Q: The target is the universal stress protein UspA-like protein from Paenibacillaceae: MLYRHILAAYDGSEQARHALREAVRIADAGGGTKLTVLHVAPVPAGFAGDMLFTPAVSPEDELQRASKLLKEAEEAARGIVRFKAELAYGAPGPVILEYARAYGCDLIVLGSRGLGKLREMLLGSVSHHVVQHATVPVLIVKKAGRR

The starting minibinder is: MISLFLIFIMLMAPEKDDPRPSKHIFLYKGHLVKFEIKKEDGKPSFYAILTPEATKELKKDFGLGEPKFIDEDNNSYYKLPSEEKMKKLLDKVL

The two are predicted to dock like this:
């Protein structure tokens, strides 16, 4: 078994969808590999110690979006026996790294860019941060080549 | 600090037939803390789920007693006060 526990970060972006499909393919080939798909949502303003609540998007709307993304991950990973979809809050890079450390993930799978990233950038800020600080292999999945 | 976590988790409890996530993970003092909302005997129960490492450093912060159980990965499940008890505690403080 090549990997015991794969962590795939997922934000619903096109690049993240390709990364998720690749993570599922690798986990399926492993015969007993655990796959965790992790979505990291923004910390609610009041919870971060700021008592002023001024966001344009309500916590309920963020929860509905997170729920949709977790369901997408479950559908994509249909057939993986050892699967979890998980929701965390915070800065994606640090959360992804600590998740991998705390729960013994031995591969991190990311898209090259996330939502709202500029096309001319090779790596989004999250992918760059994870690659720079990870202590396990990181697989960066780019969208399949098109001409 | 724990009161803010519990308030947040109570607000996120799924309603009947609600697809809301039942598990929520936060980074606190360098450790991941997972909160889970389970339906037990038709009522919501709230758990904090901590790794062995997190338990060692955070047990006091959350006022946790003995774990309800420990899973196969050595994560400890701590049952949190019921919604009713938590509301009473918040009324005393707030």
């Amino acid at each position: 078994m090549l990997y015991r526990h794969i962590l795939a970060a997922y934000d619903g972006s096109e690049q993240a969808r390709h990364a998720l499909r690749e993570a599922v393919r690798i986990a399926d080939a492993g015969g007993g590999t655990k796959l965790t798909v992790l979505h990291v949502a923004p910390v609610p303003a009041g919870f971060a110690g700021d008592m002023l609540f001024t966001p344009a998007v309500s916590p309920e709307d963020e929860l509905q979006r997170a729920s949709k993304l977790l369901k997408e991950a479950e559908e994509a990973a249909r057939g993986i026996v050892r699967f979890k979809a998980e929701l965390a809050y915070g800065a994606p890079g640090p959360v992804i790294l600590e998740y991998a450390r705390a729960y013994g993930c031995d591969l991190i799978v990311l898209g090259s860019r996330g939502l709202g990233k500029l096309r001319e950038m090779l790596l989004g800020s999250v992918s760059h941060h994870v690659v720079q600080h990870a202590t396990v292999p990181v697989l960066i999945v780019k969208k399949a080549g098109r001409r | 600090m724990i009161s803010l976590f519990l308030i947040f988790i109570m607000l996120m409890a799924p309603e009947k037939d609600d697809p809301r996530p039942s598990k929520h993970i936060f980074l606190y003092k360098g450790h991941l803390v997972k909160f889970e909302i389970k339906k037990e005997d038709g009522k919501p129960s709230f758990y904090a789920i901590l790794t062995p490492e997190a338990t060692k450093e955070l047990k006091k912060d959350f006022g946790l007693g003995e774990p309800k159980f420990i899973d196969e990965d050595n994560n400890s499940y701590y049952k949190l006060p019921s919604e009713e008890k938590m509301k009473k505690l918040l009324d005393k403080v707030l």

A: All structures and outcomes here come from comparing computer predictions of the interface, not from measurements.

Q: Binder Leu32 sits on a strand, against target Glu98, Tyr99 and Tyr103. What does p.Leu32Tyr do?

A: It makes a far poorer predicted binder, so the start remains the current lead. Tyrosine keeps those neighbours and hydrogen-bonds to the backbone of target Val95, but distant contacts rearrange. The larger ring may disturb how the binder sits.

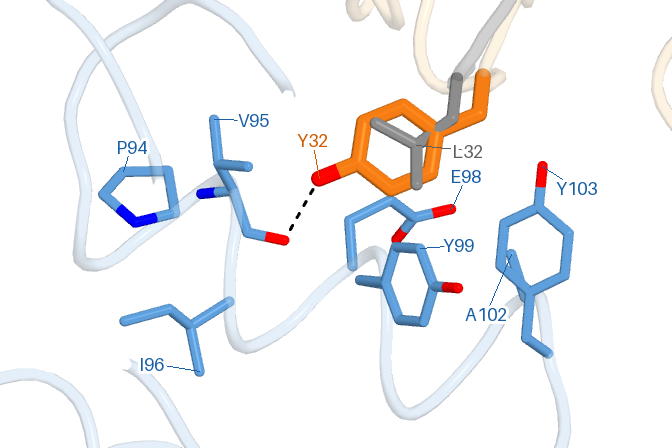
The p.Leu32Tyr edit, old side chain gray and new orange, with target residues including Val95, Tyr99 and Tyr103 in blue. Here and below, any dashes link polar atoms that lie close in one sampled model; a bond that most other predictions lack is treated as absent in the text.

Q: In the binder's first helix, Phe8 touches target Pro44 and Tyr89. How does p.Phe8Lys fare?

A: This design is a better predicted binder and becomes the current lead. Lysine has no steady target partner, but the pose shifts, bringing binder Ile9 against target Pro59 and Leu63. Removing the ring may allow a better overall fit.

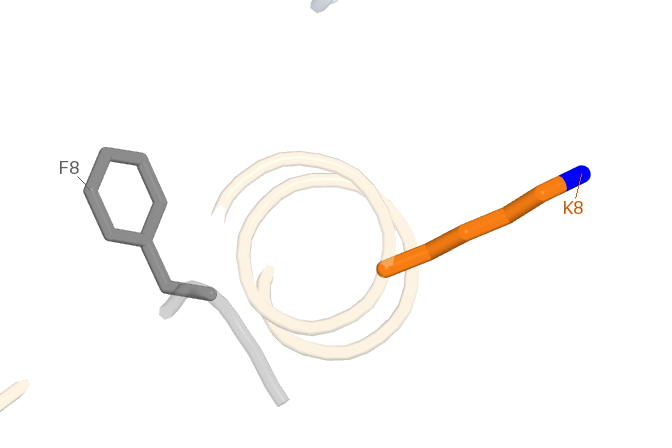
The p.Phe8Lys edit, with the old binder overlaid on the new pose and no target residue close enough to draw.

Q: What about p.Phe26Met, where the binder's first strand meets target Tyr89?

A: By the model, it is about as likely to bind, so the current lead stays. Methionine also rests on Tyr89, suggesting that a ring is optional here.

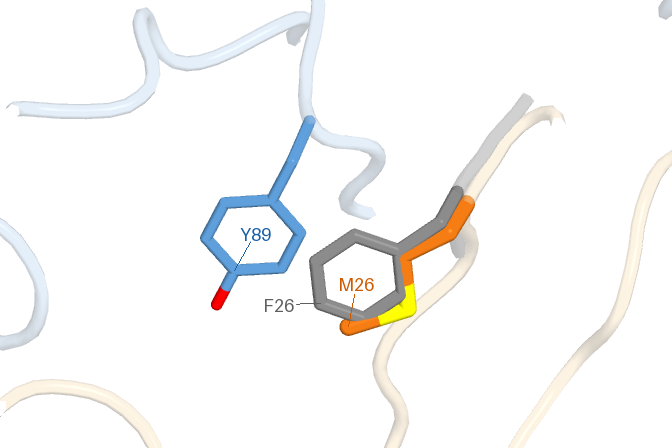
The p.Phe26Met edit beside target Tyr89.

Q: Binder Ile2, in the first helix, contacts target Phe47. What follows from p.Ile2Leu?

A: A comparable predicted binder, which is not kept. Leucine touches target Pro44 instead, apparently trading one hydrophobic contact for another.

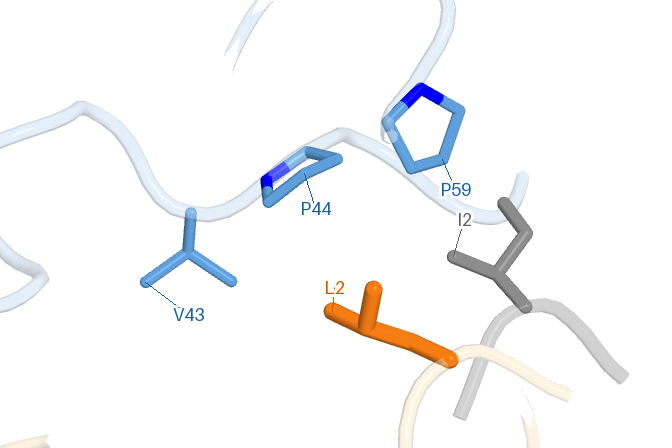
The p.Ile2Leu edit near target Val43, Pro44 and Pro59, with the old binder overlaid on the new pose.

Q: Along that helix, binder Phe5 leans on target Pro59. And p.Phe5Lys?

A: It is about level as a predicted binder and is set aside. Lysine retains Pro59 and forms a salt bridge with target Glu60, perhaps just making up for the lost ring.

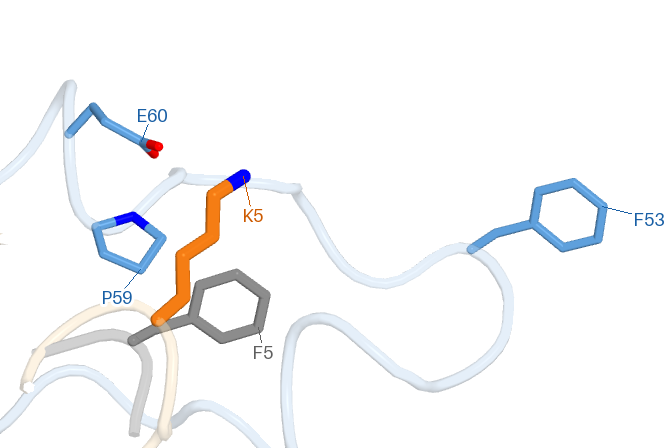
The p.Phe5Lys edit with target Phe53, Pro59 and Glu60.

Q: This round pairs p.Pro14Leu and p.Asn75Asp. Binder Pro14, in the first helix, has no steady target contact, while Asn75, on a strand, grazes target Tyr103. What happens?

A: The design is more likely to bind, by the model, and both edits join the current lead. Binder Asp75 presses against and hydrogen-bonds to target Tyr103. Binder Lys34 also bonds to that tyrosine, and binder Asp73 pairs with target Lys84. Leu14 still has no partner, though replacing proline may steady the helix. Neither edit can be credited alone.

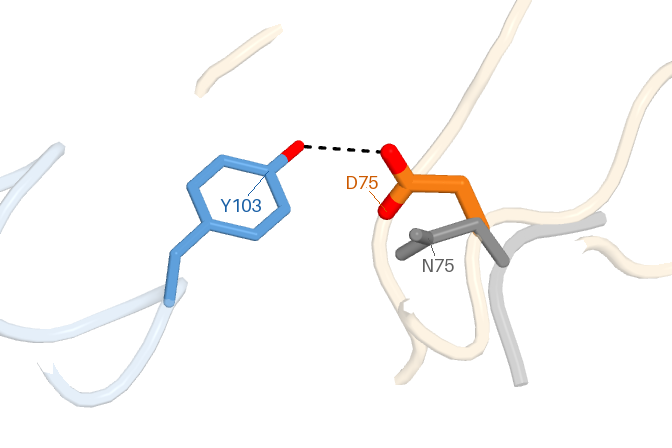
The p.Asn75Asp edit beside target Tyr103.

Q: Does p.Ile9Ala matter, given that this helix residue lies against target Leu63?

A: The model finds binding about equally likely, and binder Ile9 stays. Alanine only brushes Leu63, but a salt bridge from binder Arg20 to target Glu60 may compensate.

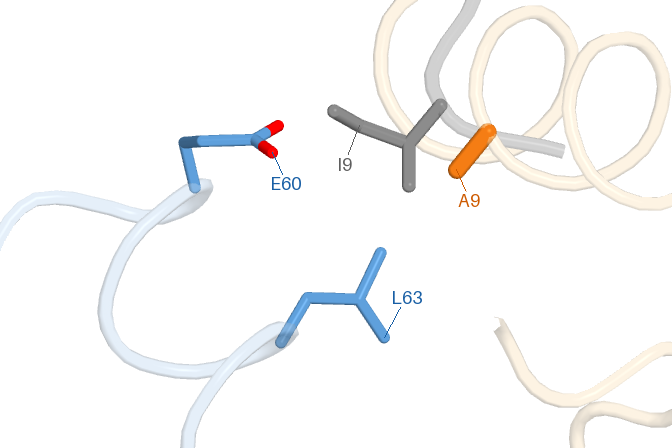
The p.Ile9Ala edit near target Glu60 and Leu63.

Q: Binder His24, on the first strand, hydrogen-bonds to target Tyr89, and Glu53, in the binder's second helix, pairs with target Arg101. What of p.His24Pro with p.Glu53Lys?

A: Together they give a similar predicted binder, and neither is kept. Proline touches Tyr89 without the hydrogen bond, and lysine puts like charges close together. New contacts elsewhere may offset both costs.

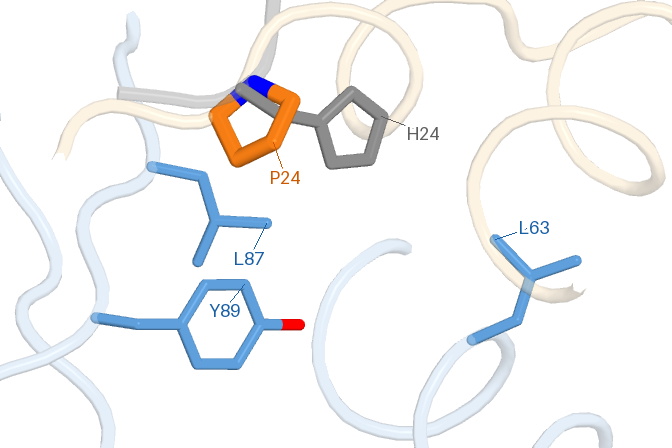
The p.His24Pro edit with target Leu63, Leu87 and Tyr89.

Q: The binder's terminal Met1 touches target Phe47. How about p.Met1Glu?

A: It is hardly more or less likely to bind, by the model, and the current lead holds. Glutamate finds no steady partner, so the original contact probably contributes little.

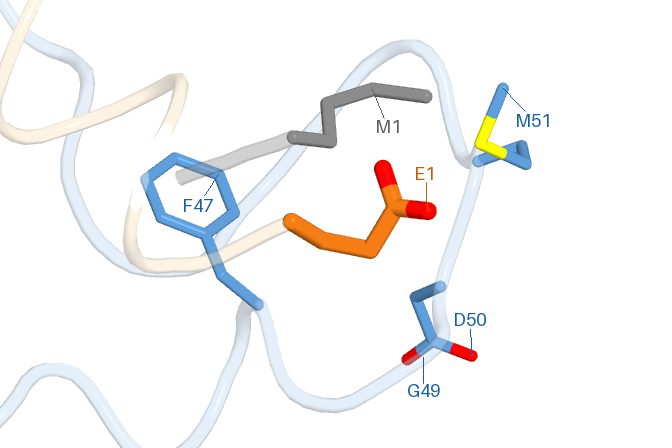
The p.Met1Glu edit near target Phe47, Asp50 and Met51.

Q: And p.Glu53Asp, shortening the acid that pairs with target Arg101?

A: That yields an equivalent predicted binder, so glutamate stays. Aspartate preserves the charge and the salt bridge, consistent with the lack of change.

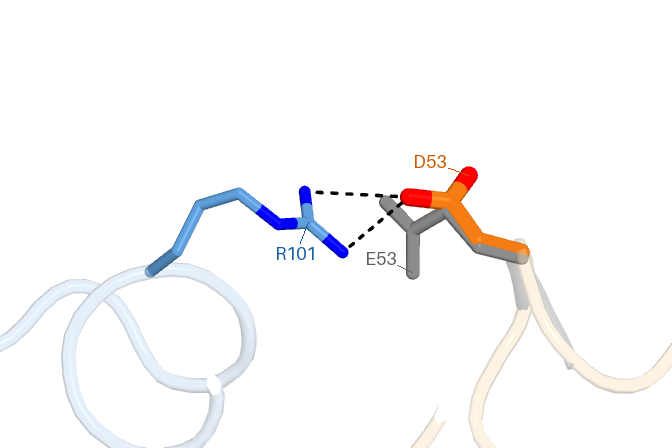
The p.Glu53Asp edit beside target Arg101.

Q: On the first strand, binder Leu27 contacts target Pro94, Val95 and Glu98. What does p.Leu27Gln change?

A: As a predicted binder it is much the same, and the edit is dropped. Glutamine retains only Pro94, suggesting that the wider hydrophobic contact is dispensable.

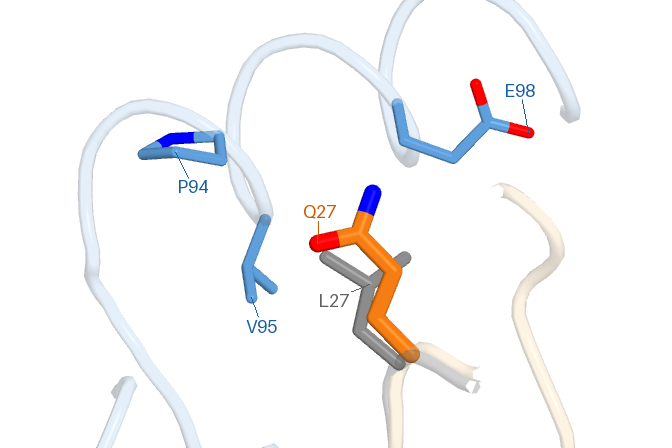
The p.Leu27Gln edit with target Pro94, Val95 and Glu98.

Q: Binder strand residues Lys34 and Asp75 hydrogen-bond to target Tyr103, and the lysine pairs with target Glu86. What comes of p.Lys34Phe plus p.Asp75Tyr?

A: Binding is about as likely, by the model, and the current lead stands. Both rings lie against Tyr103, and binder Tyr75 bonds to the backbone of target Ala102. Aromatic packing may replace the lost polar links.

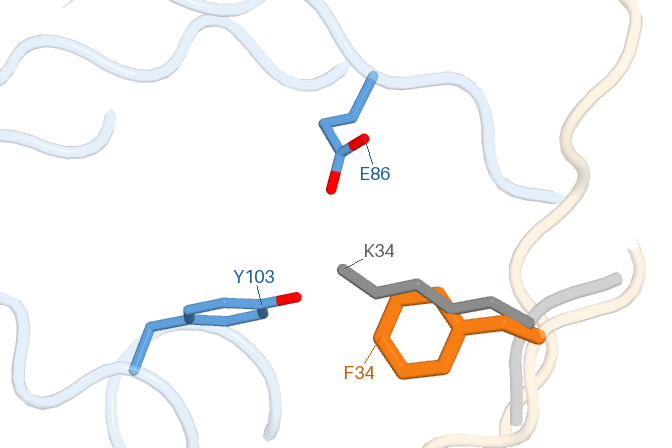
The p.Lys34Phe edit near target Glu86 and Tyr103.

Q: Suppose p.Phe26Arg, at the contact with target Tyr89, accompanies p.Leu32Tyr, at the contact with target Glu98, Tyr99 and Tyr103?

A: By the model, that design is far less likely to bind, and it is discarded. Arginine only skims target Tyr89 and Gly90, while tyrosine again reaches target Val95. The first round makes binder Tyr32 the likelier cause, though arginine may contribute.

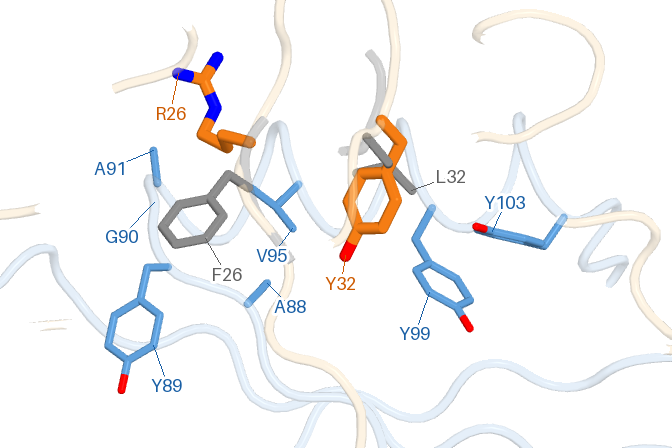
The p.Leu32Tyr and p.Phe26Arg edits with target Tyr89, Gly90, Val95, Tyr99 and Tyr103.

Q: Binder His24 and Asp75 hydrogen-bond to target Tyr89 and Tyr103, respectively. How do p.His24Ala and p.Asp75Asn do together?

A: They make a comparable predicted binder and are not carried forward. Alanine still touches Tyr89, and asparagine keeps the bond to Tyr103, so a charge at binder position 75 seems unnecessary.

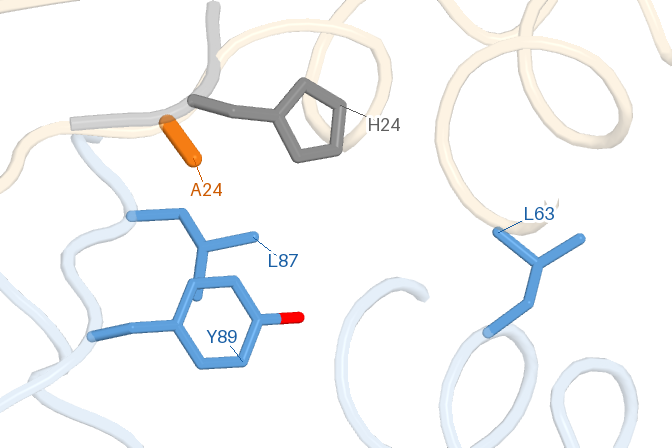
The p.His24Ala edit near target Leu63, Leu87 and Tyr89.

Q: Binder Ile25 lies along target Glu86 to Ala88, with backbone hydrogen bonds to Leu87 and Tyr89. What if p.Ile25Leu comes with p.Leu32Ala, at the contact with target Glu98, Tyr99 and Tyr103?

A: The modelled likelihood of binding scarcely moves, leaving the current lead in place. Leucine keeps the backbone bonds, while alanine just grazes Glu98 and Tyr103. Binder position 32 seems to tolerate shrinking better than enlargement.

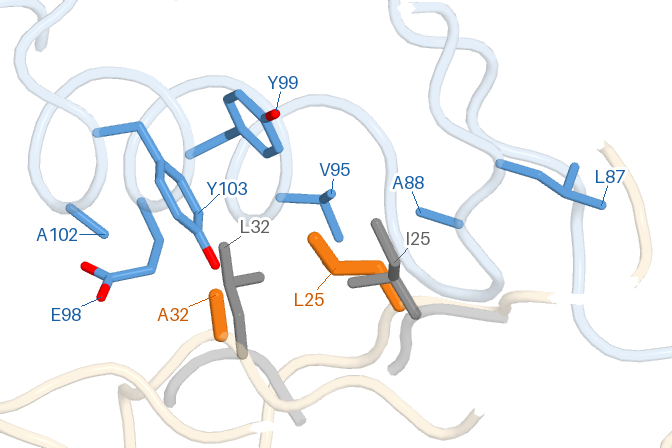
The p.Ile25Leu and p.Leu32Ala edits with target Leu87, Ala88, Glu98, Tyr99 and Tyr103.

Q: Binder Glu53 pairs with target Arg101, and the binder's terminal Leu94 brushes target Val43. What about p.Glu53Gln with p.Leu94Ile?

A: The result is a similar predicted binder, and neither edit stays. Isoleucine remains marginal and glutamine hardly reaches Arg101, again suggesting that this salt bridge matters little.

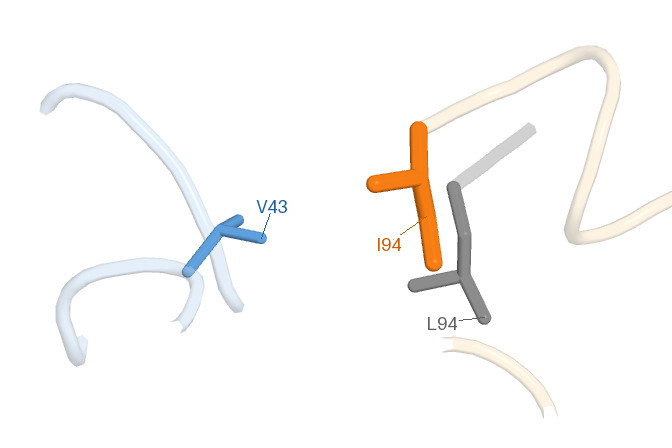
The p.Leu94Ile edit beside target Val43.

Q: In a binder loop, Asp18 has no steady target partner, while Pro21 touches target Ser67, Leu70 and Leu87. What do p.Asp18Thr and p.Pro21Tyr bring?

A: A design about as likely to bind, by the model, and not adopted. Threonine also lacks a partner. Tyrosine loses Leu87 but hydrogen-bonds to the backbone of Ser67, plausibly an even trade.

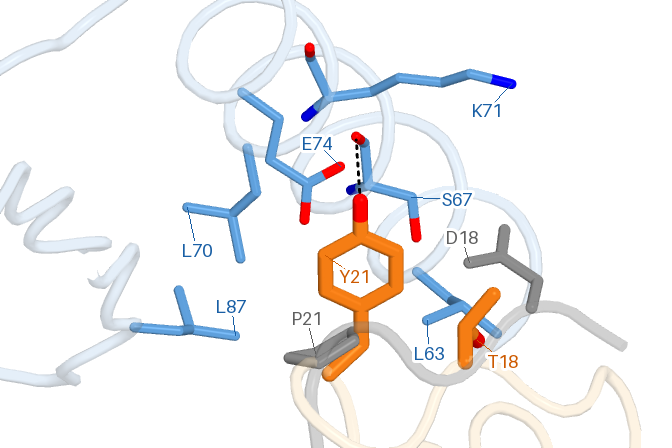
The p.Pro21Tyr and p.Asp18Thr edits near target Ser67, Leu70 and Leu87.

Q: Binder Met1 and Ile2 both touch target Phe47, and the isoleucine also meets target Pro44. And p.Met1Tyr with p.Ile2Tyr?

A: This predicted binder roughly ties the current lead and does not replace it. Binder Tyr1 meets target Asp50, and binder Tyr2 meets target Val43 and Phe47. This end seems to accept several arrangements.

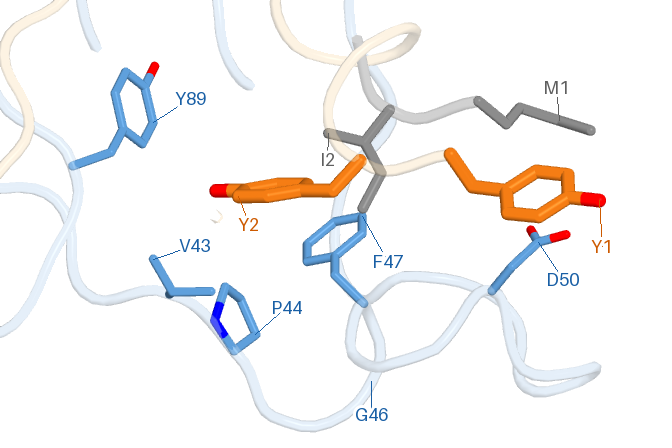
The p.Ile2Tyr and p.Met1Tyr edits with target Val43, Pro44, Phe47 and Asp50.

Q: Which design ranks best overall?

A: The one carrying p.Phe8Lys, p.Pro14Leu and p.Asn75Asp, a far better predicted binder than the start, with a confidently modelled interface: MISLFLIKIMLMALEKDDPRPSKHIFLYKGHLVKFEIKKEDGKPSFYAILTPEATKELKKDFGLGEPKFIDEDNDSYYKLPSEEKMKKLLDKVL

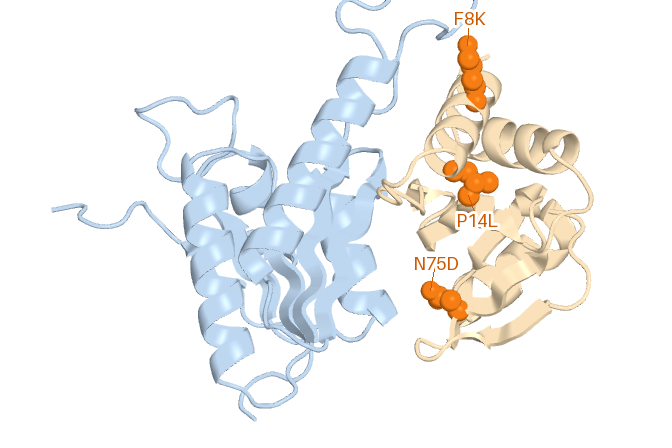
The final complex, target pale blue and binder pale orange, with side chains that differ from the start as orange spheres.

Q: What does this target want from a binder?

A: The predictions favor a binder strand paired with the backbone of target Leu87 and Tyr89, with isoleucine or leucine at binder position 25 and a hydrophobic side chain at 26. Beside target Tyr103, binder positions 34 and 75 can supply either hydrogen bonds or aromatic rings.

In the binder's first helix, they favor lysine over phenylalanine at 8, and leucine at 14, though its gain comes jointly with Asp75. The binder's termini and positions 24 and 53 appear permissive, and an added salt bridge need not help. At binder position 32, facing the target helix that carries Tyr99, leucine fits and alanine is tolerated alongside Leu25. Tyrosine there is the clearest thing to avoid.